An isoleucine on a target helix, flanked by small residues, a methionine and an aspartate, marked the site where a nanobody was modelled against the toxin component of a toxin-antitoxin system from an unclassified Sulfuricurvum. Every structure here was computed, and every verdict on binding was a prediction from a modelled interface, never a measurement.

The target, possibly one domain of the toxin, was: MQKMIIDGNFRITSSALIDAAMIDYDSKEIKRIVLSLVPKDFYKSMPSHKNEMFWQDVYHKTIQEDGITLYIKLQIVKDAIIISFKEK

The starting nanobody, numbered sequentially along its chain, was: QVKLEESGGGLVQAGGSLRLSCAASERISGRYAMAWFRQAPGAEREFVAVIIWKTGKTYYADSVKGRFTISRDNAKVTVYLQMNNLKREDTAVYFCAVFVRNSDDDDDDGDVYWGQGTQVTVSS

Structure prediction before any mutation:
Amino acid sequence: MQKMIIDGNFRITSSALIDAAMIDYDSKEIKRIVLSLVPKDFYKSMPSHKNEMFWQDVYHKTIQEDGITLYIKLQIVKDAIIISFKEK
Amino acid sequence: QVKLEESGGGLVQAGGSLRLSCAASERISGRYAMAWFRQAPGAEREFVAVIIWKTGKTYYADSVKGRFTISRDNAKVTVYLQMNNLKREDTAVYFCAVFVRNSDDDDDDGDVYWGQGTQVTVSS
Repeated sequence: MQKMIIDGNFRITSSALIDAAMIDYDSKEIKRIVLSLVPKDFYKSMPSHKNEMFWQDVYHKTIQEDGITLYIKLQIVKDAIIISFKEK
Repeated sequence: QVKLEESGGGLVQAGGSLRLSCAASERISGRYAMAWFRQAPGAEREFVAVIIWKTGKTYYADSVKGRFTISRDNAKVTVYLQMNNLKREDTAVYFCAVFVRNSDDDDDDGDVYWGQGTQVTVSS
């Protein structure tokens, strides 16, 4: 997952961009935070509502300096796609 | 299904102004936001501005802060983008979008509806 983002093989959905903008995070901050995810942040896997053949991993990440906890949902099929990036 | 109709695009000289409008075909139930995105030739679609419908809070991309203003008509589901001091890099197709979130379930991704886009061209 992180290697694909470093290699530039990732996309951010418009919904993720909008939700991040609401908490003053731009696409650079989204990338930085996703690259900082560790196994302890993992919450669960779930099937995609659009295509149940695709699985999505959900992370809960607390950003101490901002006092918020993020819900981050990633789909890794061929490319890394940030599906959700929002405050819980 | 919500349909969005953008208007107000066109050709304008650098330093000029344009006002875009986007009207939804019907009232939208629940929580939603209306936003503007833009896409220049050969580039990815880029966030411009969003207004949270219930609160009226607004957010902007850094590249447009201080020059663009998003606003709404509370009586209608209509959003506006006032674009001032236009620059050549603002040339793009501008898309209106509605982001709908009717669930408190974090796993629900919500719905998004896009307009067809309106061309804005800024000449030197």

That isoleucine, target Ile18, shared its helical face with Ser14, Ser15, Asp19, Ala21 and Met22. Binder Phe37, Val50, Ile52, Tyr59, Phe99 and Arg101 covered this face, while an acidic stretch of CDR3 reached strands bearing target Lys44, Met46, Tyr71, Lys73, Ser84 and Lys86. In each step, a script edited the running best.

Versus the starting design, p.Asp107Phe was predicted to bind worse. In CDR3, Asp107 had formed a salt bridge with target Lys44, lain against Met46 and hydrogen-bonded to Tyr71 and, through backbone, Lys73. The variant could not be placed reliably, plausibly because a bulky, uncharged ring cannot replace a carboxylate among these polar partners.

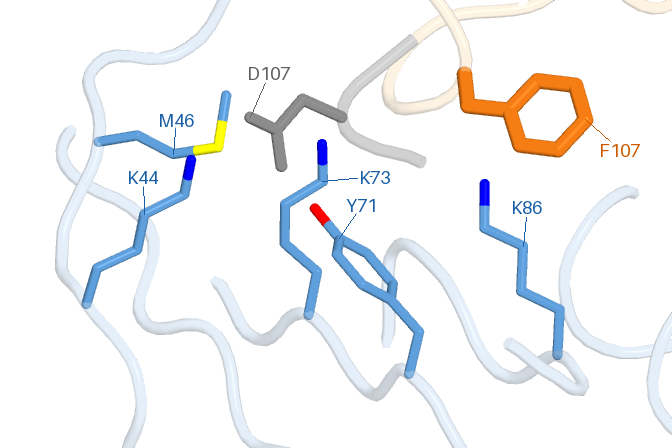
The p.Asp107Phe variant is laid onto the earlier pose near target Lys44, Met46, Tyr71, Lys73 and Lys86, with the old side chain gray, the new one orange and target residues blue. Dashes in these pictures mark polar contacts in a single prediction; the text counts only contacts that most of the models share.

Following p.Thr55Ser and p.Asp106Pro together, predicted binding was enhanced, and both were carried forward. Position 55 in CDR2 had no stable contact either way. In CDR3, Pro106 kept the aspartate's contact with target Tyr71 and its backbone hydrogen bond to Lys86. Framework Phe47 gained target Leu17, while binder Asp109 lost its hydrogen bond to Ser84. Proline may have stiffened the loop helpfully, but neither edit could be credited alone.

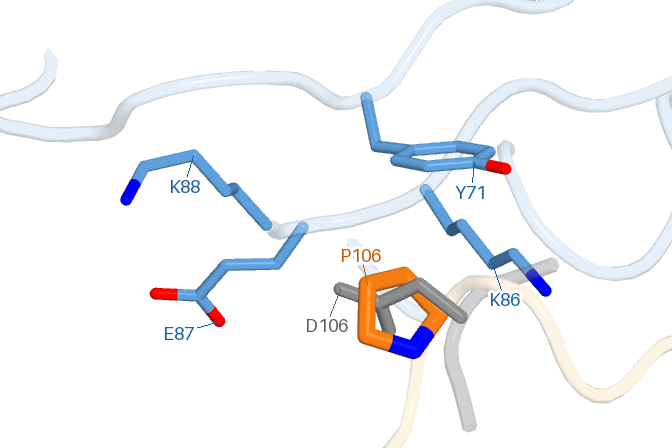
The p.Asp106Pro edit is shown with target Tyr71, Lys86, Glu87 and Lys88.

In silico, p.Gly56Asp left affinity about the same and was not retained. Neither residue at this CDR2 position engaged the target consistently, so the added charge apparently had little to act on.

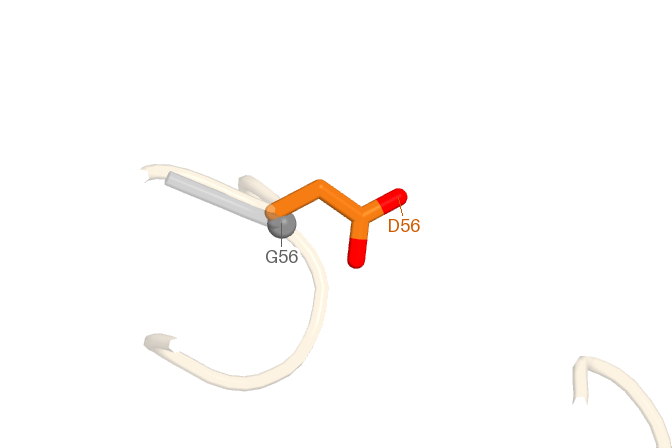
The p.Gly56Asp edit is shown, with no target residue near enough to draw.

With p.Tyr59Asn and p.Phe99Tyr installed, the nanobody was predicted to be an inferior binder. In CDR2, Asn59 kept the tyrosine's hydrogen bond to target Asp24 but traded contact with Ala21 for a hydrogen bond to its backbone. In CDR3, Phe99 had covered target Ser14, Ser15 and Ile18; Tyr99 left Ser14, reached Met22 and hydrogen-bonded to Asp19. Binder Phe47 and Val50 lost Ile18, although Ala35 gained it. The new hydrogen bonds may not have repaid the disturbed nonpolar fit.

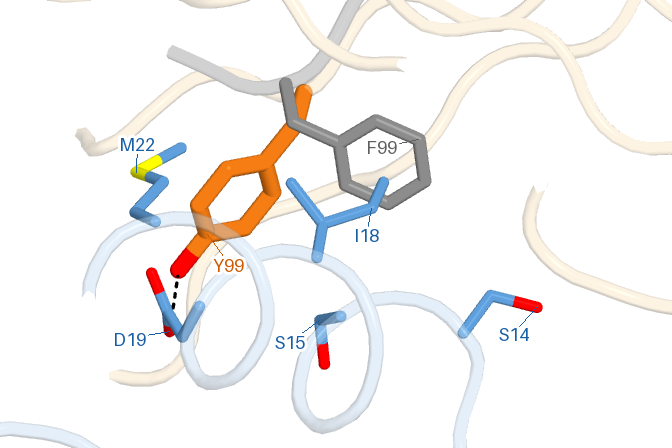
The p.Phe99Tyr edit is shown with target Ser14, Ser15, Ile18, Asp19 and Met22.

Bearing p.Ser103Asp, the nanobody was expected to bind less readily. This CDR3 position had no lasting contact before or after. Elsewhere, binder Asp107 and Asp109 gained hydrogen bonds, while Arg101 lost its close fit against target Asp19 and Met22. Any effect was probably indirect, through the loop's shape.

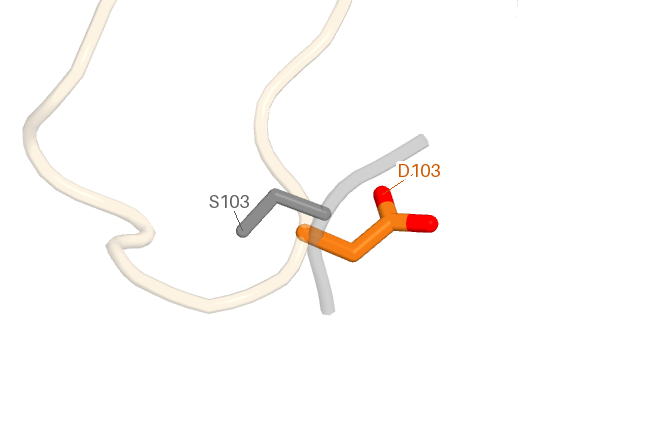
The p.Ser103Asp edit is shown, with no target residue within drawing range.

The p.Val50Leu variant showed reduced predicted binding. In CDR2, Val50 had rested on target Ile18, and leucine kept that contact while reaching Ala21. Framework Trp114 also gained target Ser14. These additions did not explain the decline, though the compact valine may simply have fitted better.

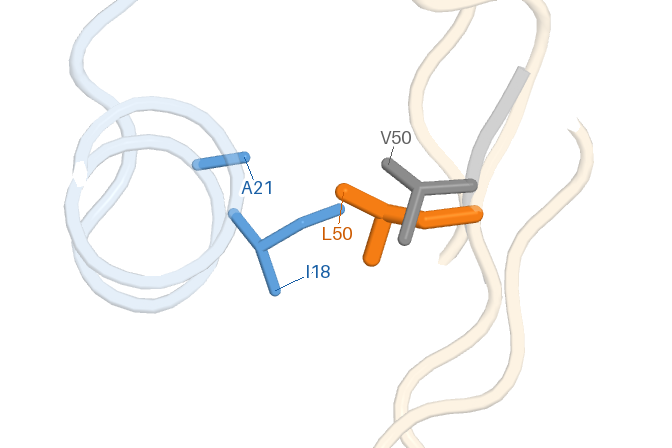
The p.Val50Leu edit is shown with target Ile18 and Ala21.

Versus the running best, p.Phe99His with p.Pro106Asp was predicted to bind worse. His99 retained target Ser15 and Ile18 but lost Ser14, and the restored Asp106 made the same contacts as proline. Binder Phe47 and Val50 again came off Ile18, and Arg101 approached the similarly charged target Lys86. A smaller, more polar ring may have suited the helix less well, but the reversal at 106 could also have contributed.

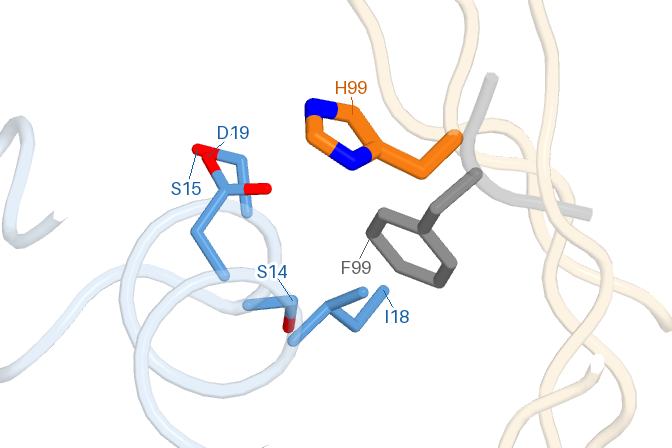
The p.Phe99His edit is shown with target Ser14, Ser15, Ile18 and Asp19.

Following p.Arg101Asn, predicted binding was greatly reduced. In CDR3, Arg101 had lain along target Asp19 and Met22 and formed a salt bridge with the former. Asparagine held no stable contact, and binder Lys57 and Tyr59 also lost their bonds to target Asp24. Both the reach and the positive charge of arginine probably mattered.

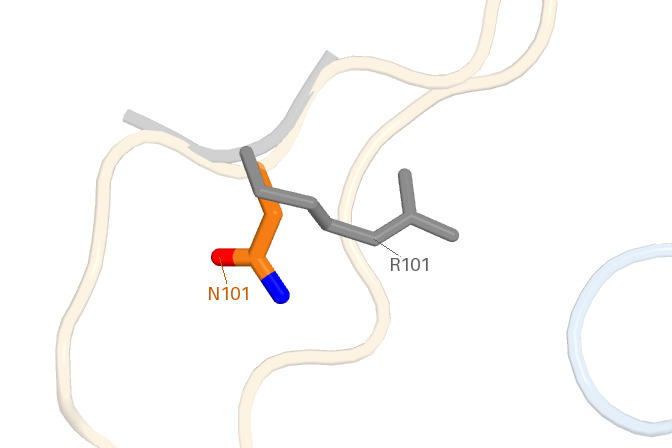
For p.Arg101Asn, the old binder is laid onto the new pose, with no target residue near enough to draw.

In silico, p.Asp108Ser lowered affinity. Both residues at this CDR3 position made a backbone hydrogen bond to target Lys86, so the contacts offered no explanation. Removing a negative charge near the target's lysines may have weakened longer-range attraction.

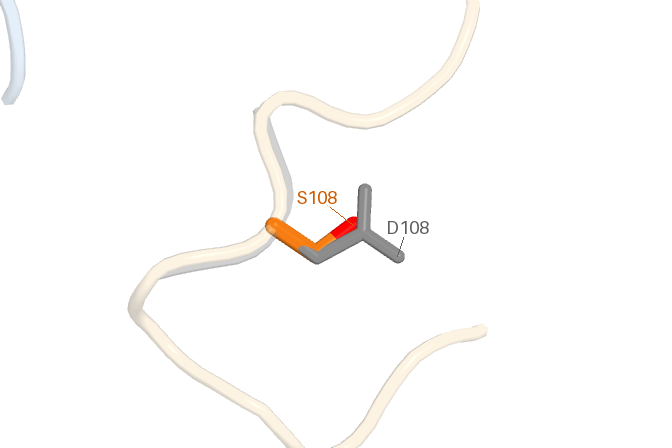
The p.Asp108Ser edit is shown, with no target residue close enough to include.

With p.Asp107Leu installed, the nanobody was predicted to be a far inferior binder. The aspartate's contacts with target Lys44, Met46 and Tyr71 gave way to a glancing approach to Tyr71 and Lys86. Binder Asp109 gained a salt bridge to Lys86 as Asp108 lost its backbone bond there. Like phenylalanine, leucine could neither pair with lysine nor accept a side-chain hydrogen bond, which probably explained both results.

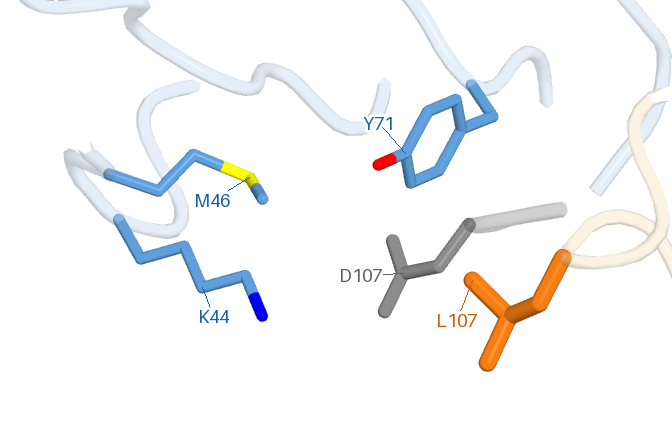
The p.Asp107Leu edit is shown with target Lys44, Met46 and Tyr71.

Carrying p.Lys57Tyr, the nanobody was expected to bind much less readily. In CDR2, Lys57 had formed a salt bridge with Asp24 in a target loop. The neutral tyrosine found no regular partner, suggesting that charge pairing supported this pose.

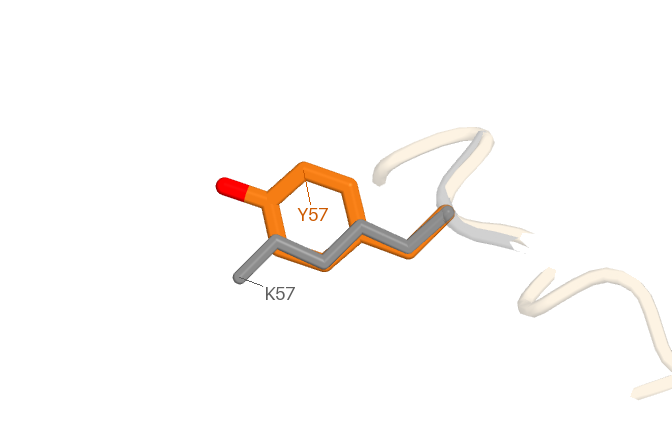
For p.Lys57Tyr, the old binder is laid onto the new pose, with no target residue within drawing range.

The variant combining p.Val50Ala and p.Phe99Ser showed sharply reduced predicted binding. Ala50 no longer reached target Ile18, and Ser99 touched Ile18 without Ser14 or Ser15. The nanobody settled differently, losing Phe47's contacts with target Leu17 and Ile18 and Lys57's bridge to Asp24. Shrinking both side chains probably removed too much nonpolar surface around the isoleucine.

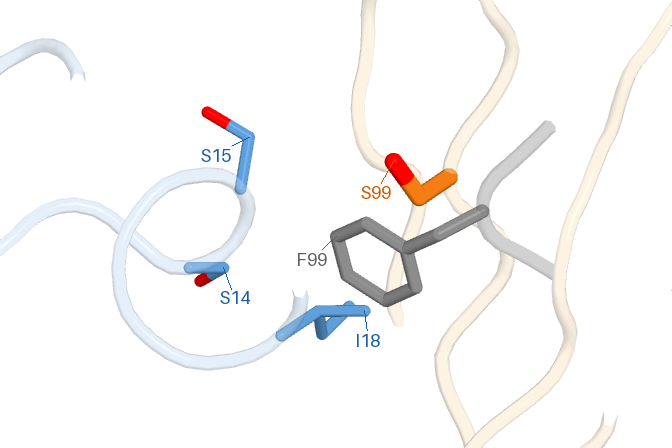
The p.Phe99Ser edit is shown with target Ser14, Ser15 and Ile18.

Versus the running best, p.Lys57Thr was predicted to bind far worse. The bridge to target Asp24 disappeared with no replacement from threonine, and binder Tyr59 lost both Ala21 and Asp24. Since a large and a small neutral residue had fared similarly, lost charge seemed a likelier cause than size.

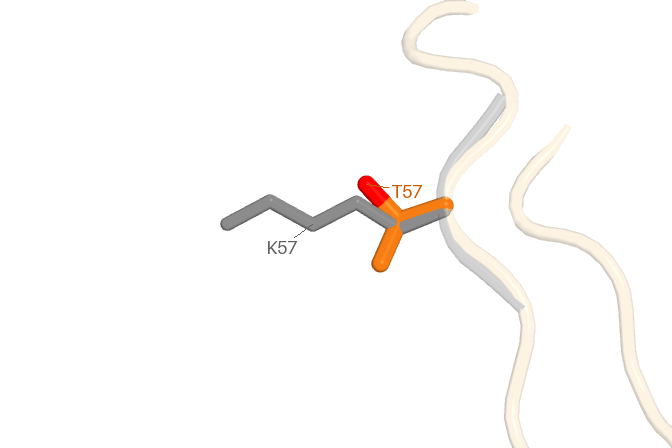
For p.Lys57Thr, the old binder is laid onto the new pose, with no target residue close enough to include.

Following p.Val50Ile and p.Arg101Ser, predicted binding was severely reduced. Valine had met target Ile18, and arginine Asp19 and Met22, but the variant's placement was too uncertain to assign new contacts. The result agreed with the earlier loss of Arg101, although isoleucine's share remained unknown.

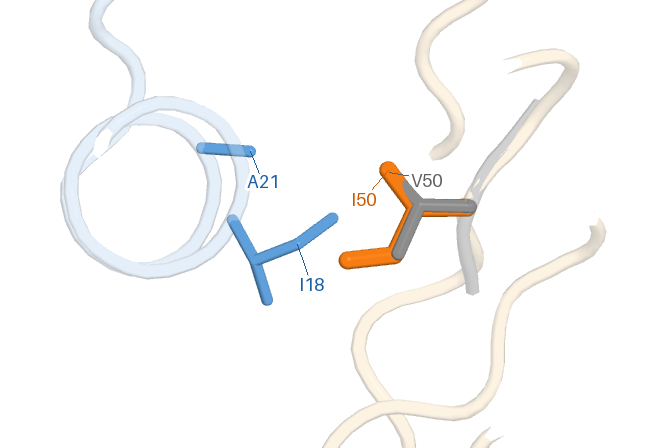
The p.Val50Ile edit is shown with target Ile18 and Ala21.

In silico, p.Val50Leu with p.Phe99Leu lowered affinity. Leu50 kept target Ile18 and added Met22, while Leu99 kept Ser15 and Ile18 but lost Ser14. Binder Phe47 left target Leu17 and Ile18, and the Lys57 bridge broke. Because p.Val50Leu had already been unfavorable alone, the decline could not be pinned on position 99.

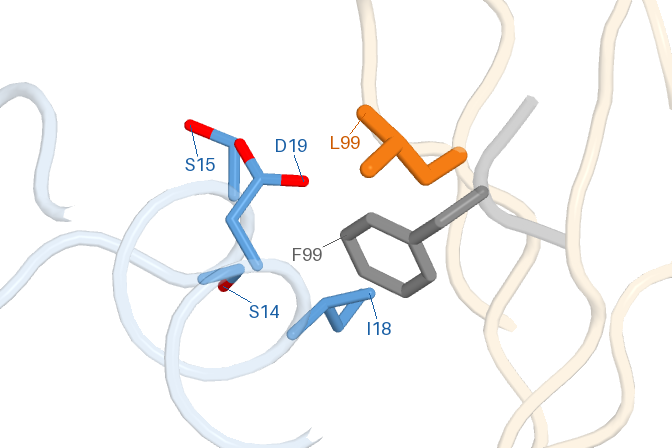
The p.Phe99Leu edit is shown with target Ser14, Ser15, Ile18 and Asp19.

With p.Arg31Ile installed, the nanobody was predicted to be a superior binder and became the running best. In CDR1, Arg31 had only grazed target Met22, and isoleucine made no persistent contact. Its neighbor Tyr32, however, now lay against target Ile18 and hydrogen-bonded to Asp19, while Phe47 exchanged Leu17 for Ala21. The benefit probably came from repositioning Tyr32. Binder Lys57 and Tyr59 lost their bonds to target Asp24, so those bonds were evidently dispensable in this arrangement.

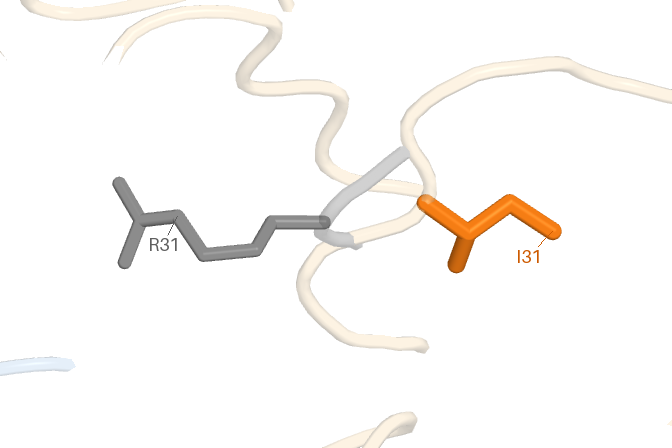
For p.Arg31Ile, the old binder is laid onto the new pose, with no target residue near enough to draw.

Given p.Ile52Arg, the nanobody was expected to bind about as before, and the edit was not kept. Both CDR2 residues leaned on target Met22, which binder Tyr32 and Val50 now also reached. The hydrocarbon stem of arginine probably stood in for isoleucine.

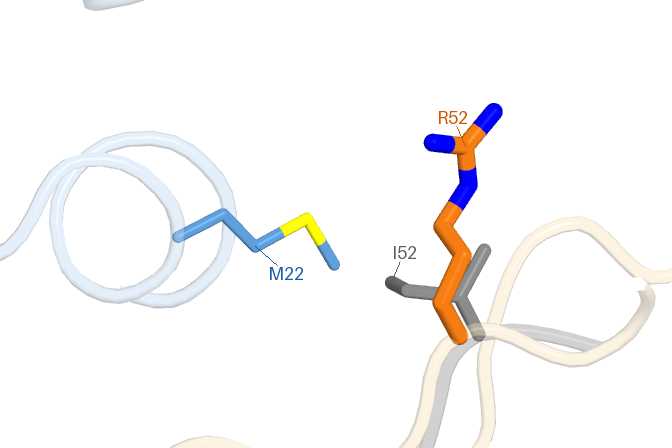
The p.Ile52Arg edit is shown with target Met22.

The overall best carried p.Arg31Ile, p.Thr55Ser and p.Asp106Pro. It had a confidently modelled interface and was predicted to bind far better than the start.

Its sequence was: QVKLEESGGGLVQAGGSLRLSCAASERISGIYAMAWFRQAPGAEREFVAVIIWKSGKTYYADSVKGRFTISRDNAKVTVYLQMNNLKREDTAVYFCAVFVRNSDDPDDDGDVYWGQGTQVTVSS

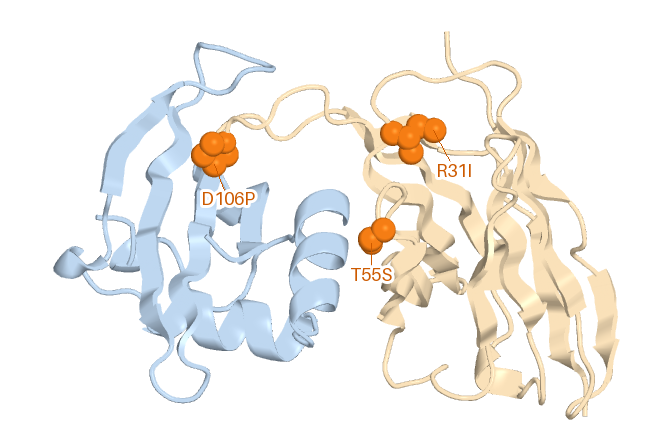
The whole final complex is shown with the target pale blue, the binder pale orange and side chains differing from the start as orange spheres.

The predictions favored a close nonpolar fit around target Ile18, supplied by binder Tyr32, Phe37, Phe47, Val50 and Phe99, with Ile52 and Tyr59 at Met22. Valine was preferred to leucine at 50, and every variant replacing Phe99 fared worse, though always alongside another edit. They also favored complementary charges: a long cation at binder 101 for target Asp19, and aspartates at 107 to 109 facing target Lys44, Tyr71, Lys73 and Lys86. Target Asp24 consistently suited a nearby lysine, binder Lys57 earlier and framework Lys65 in the overall best. Positions 52 and 56 tolerated the changes tried. The changes to avoid, by these predictions, were hydrophobic residues at 107, short neutral ones at 101, neutral ones at 57 while it paired with Asp24, added acid at 103, and shrinking 50 and 99 together.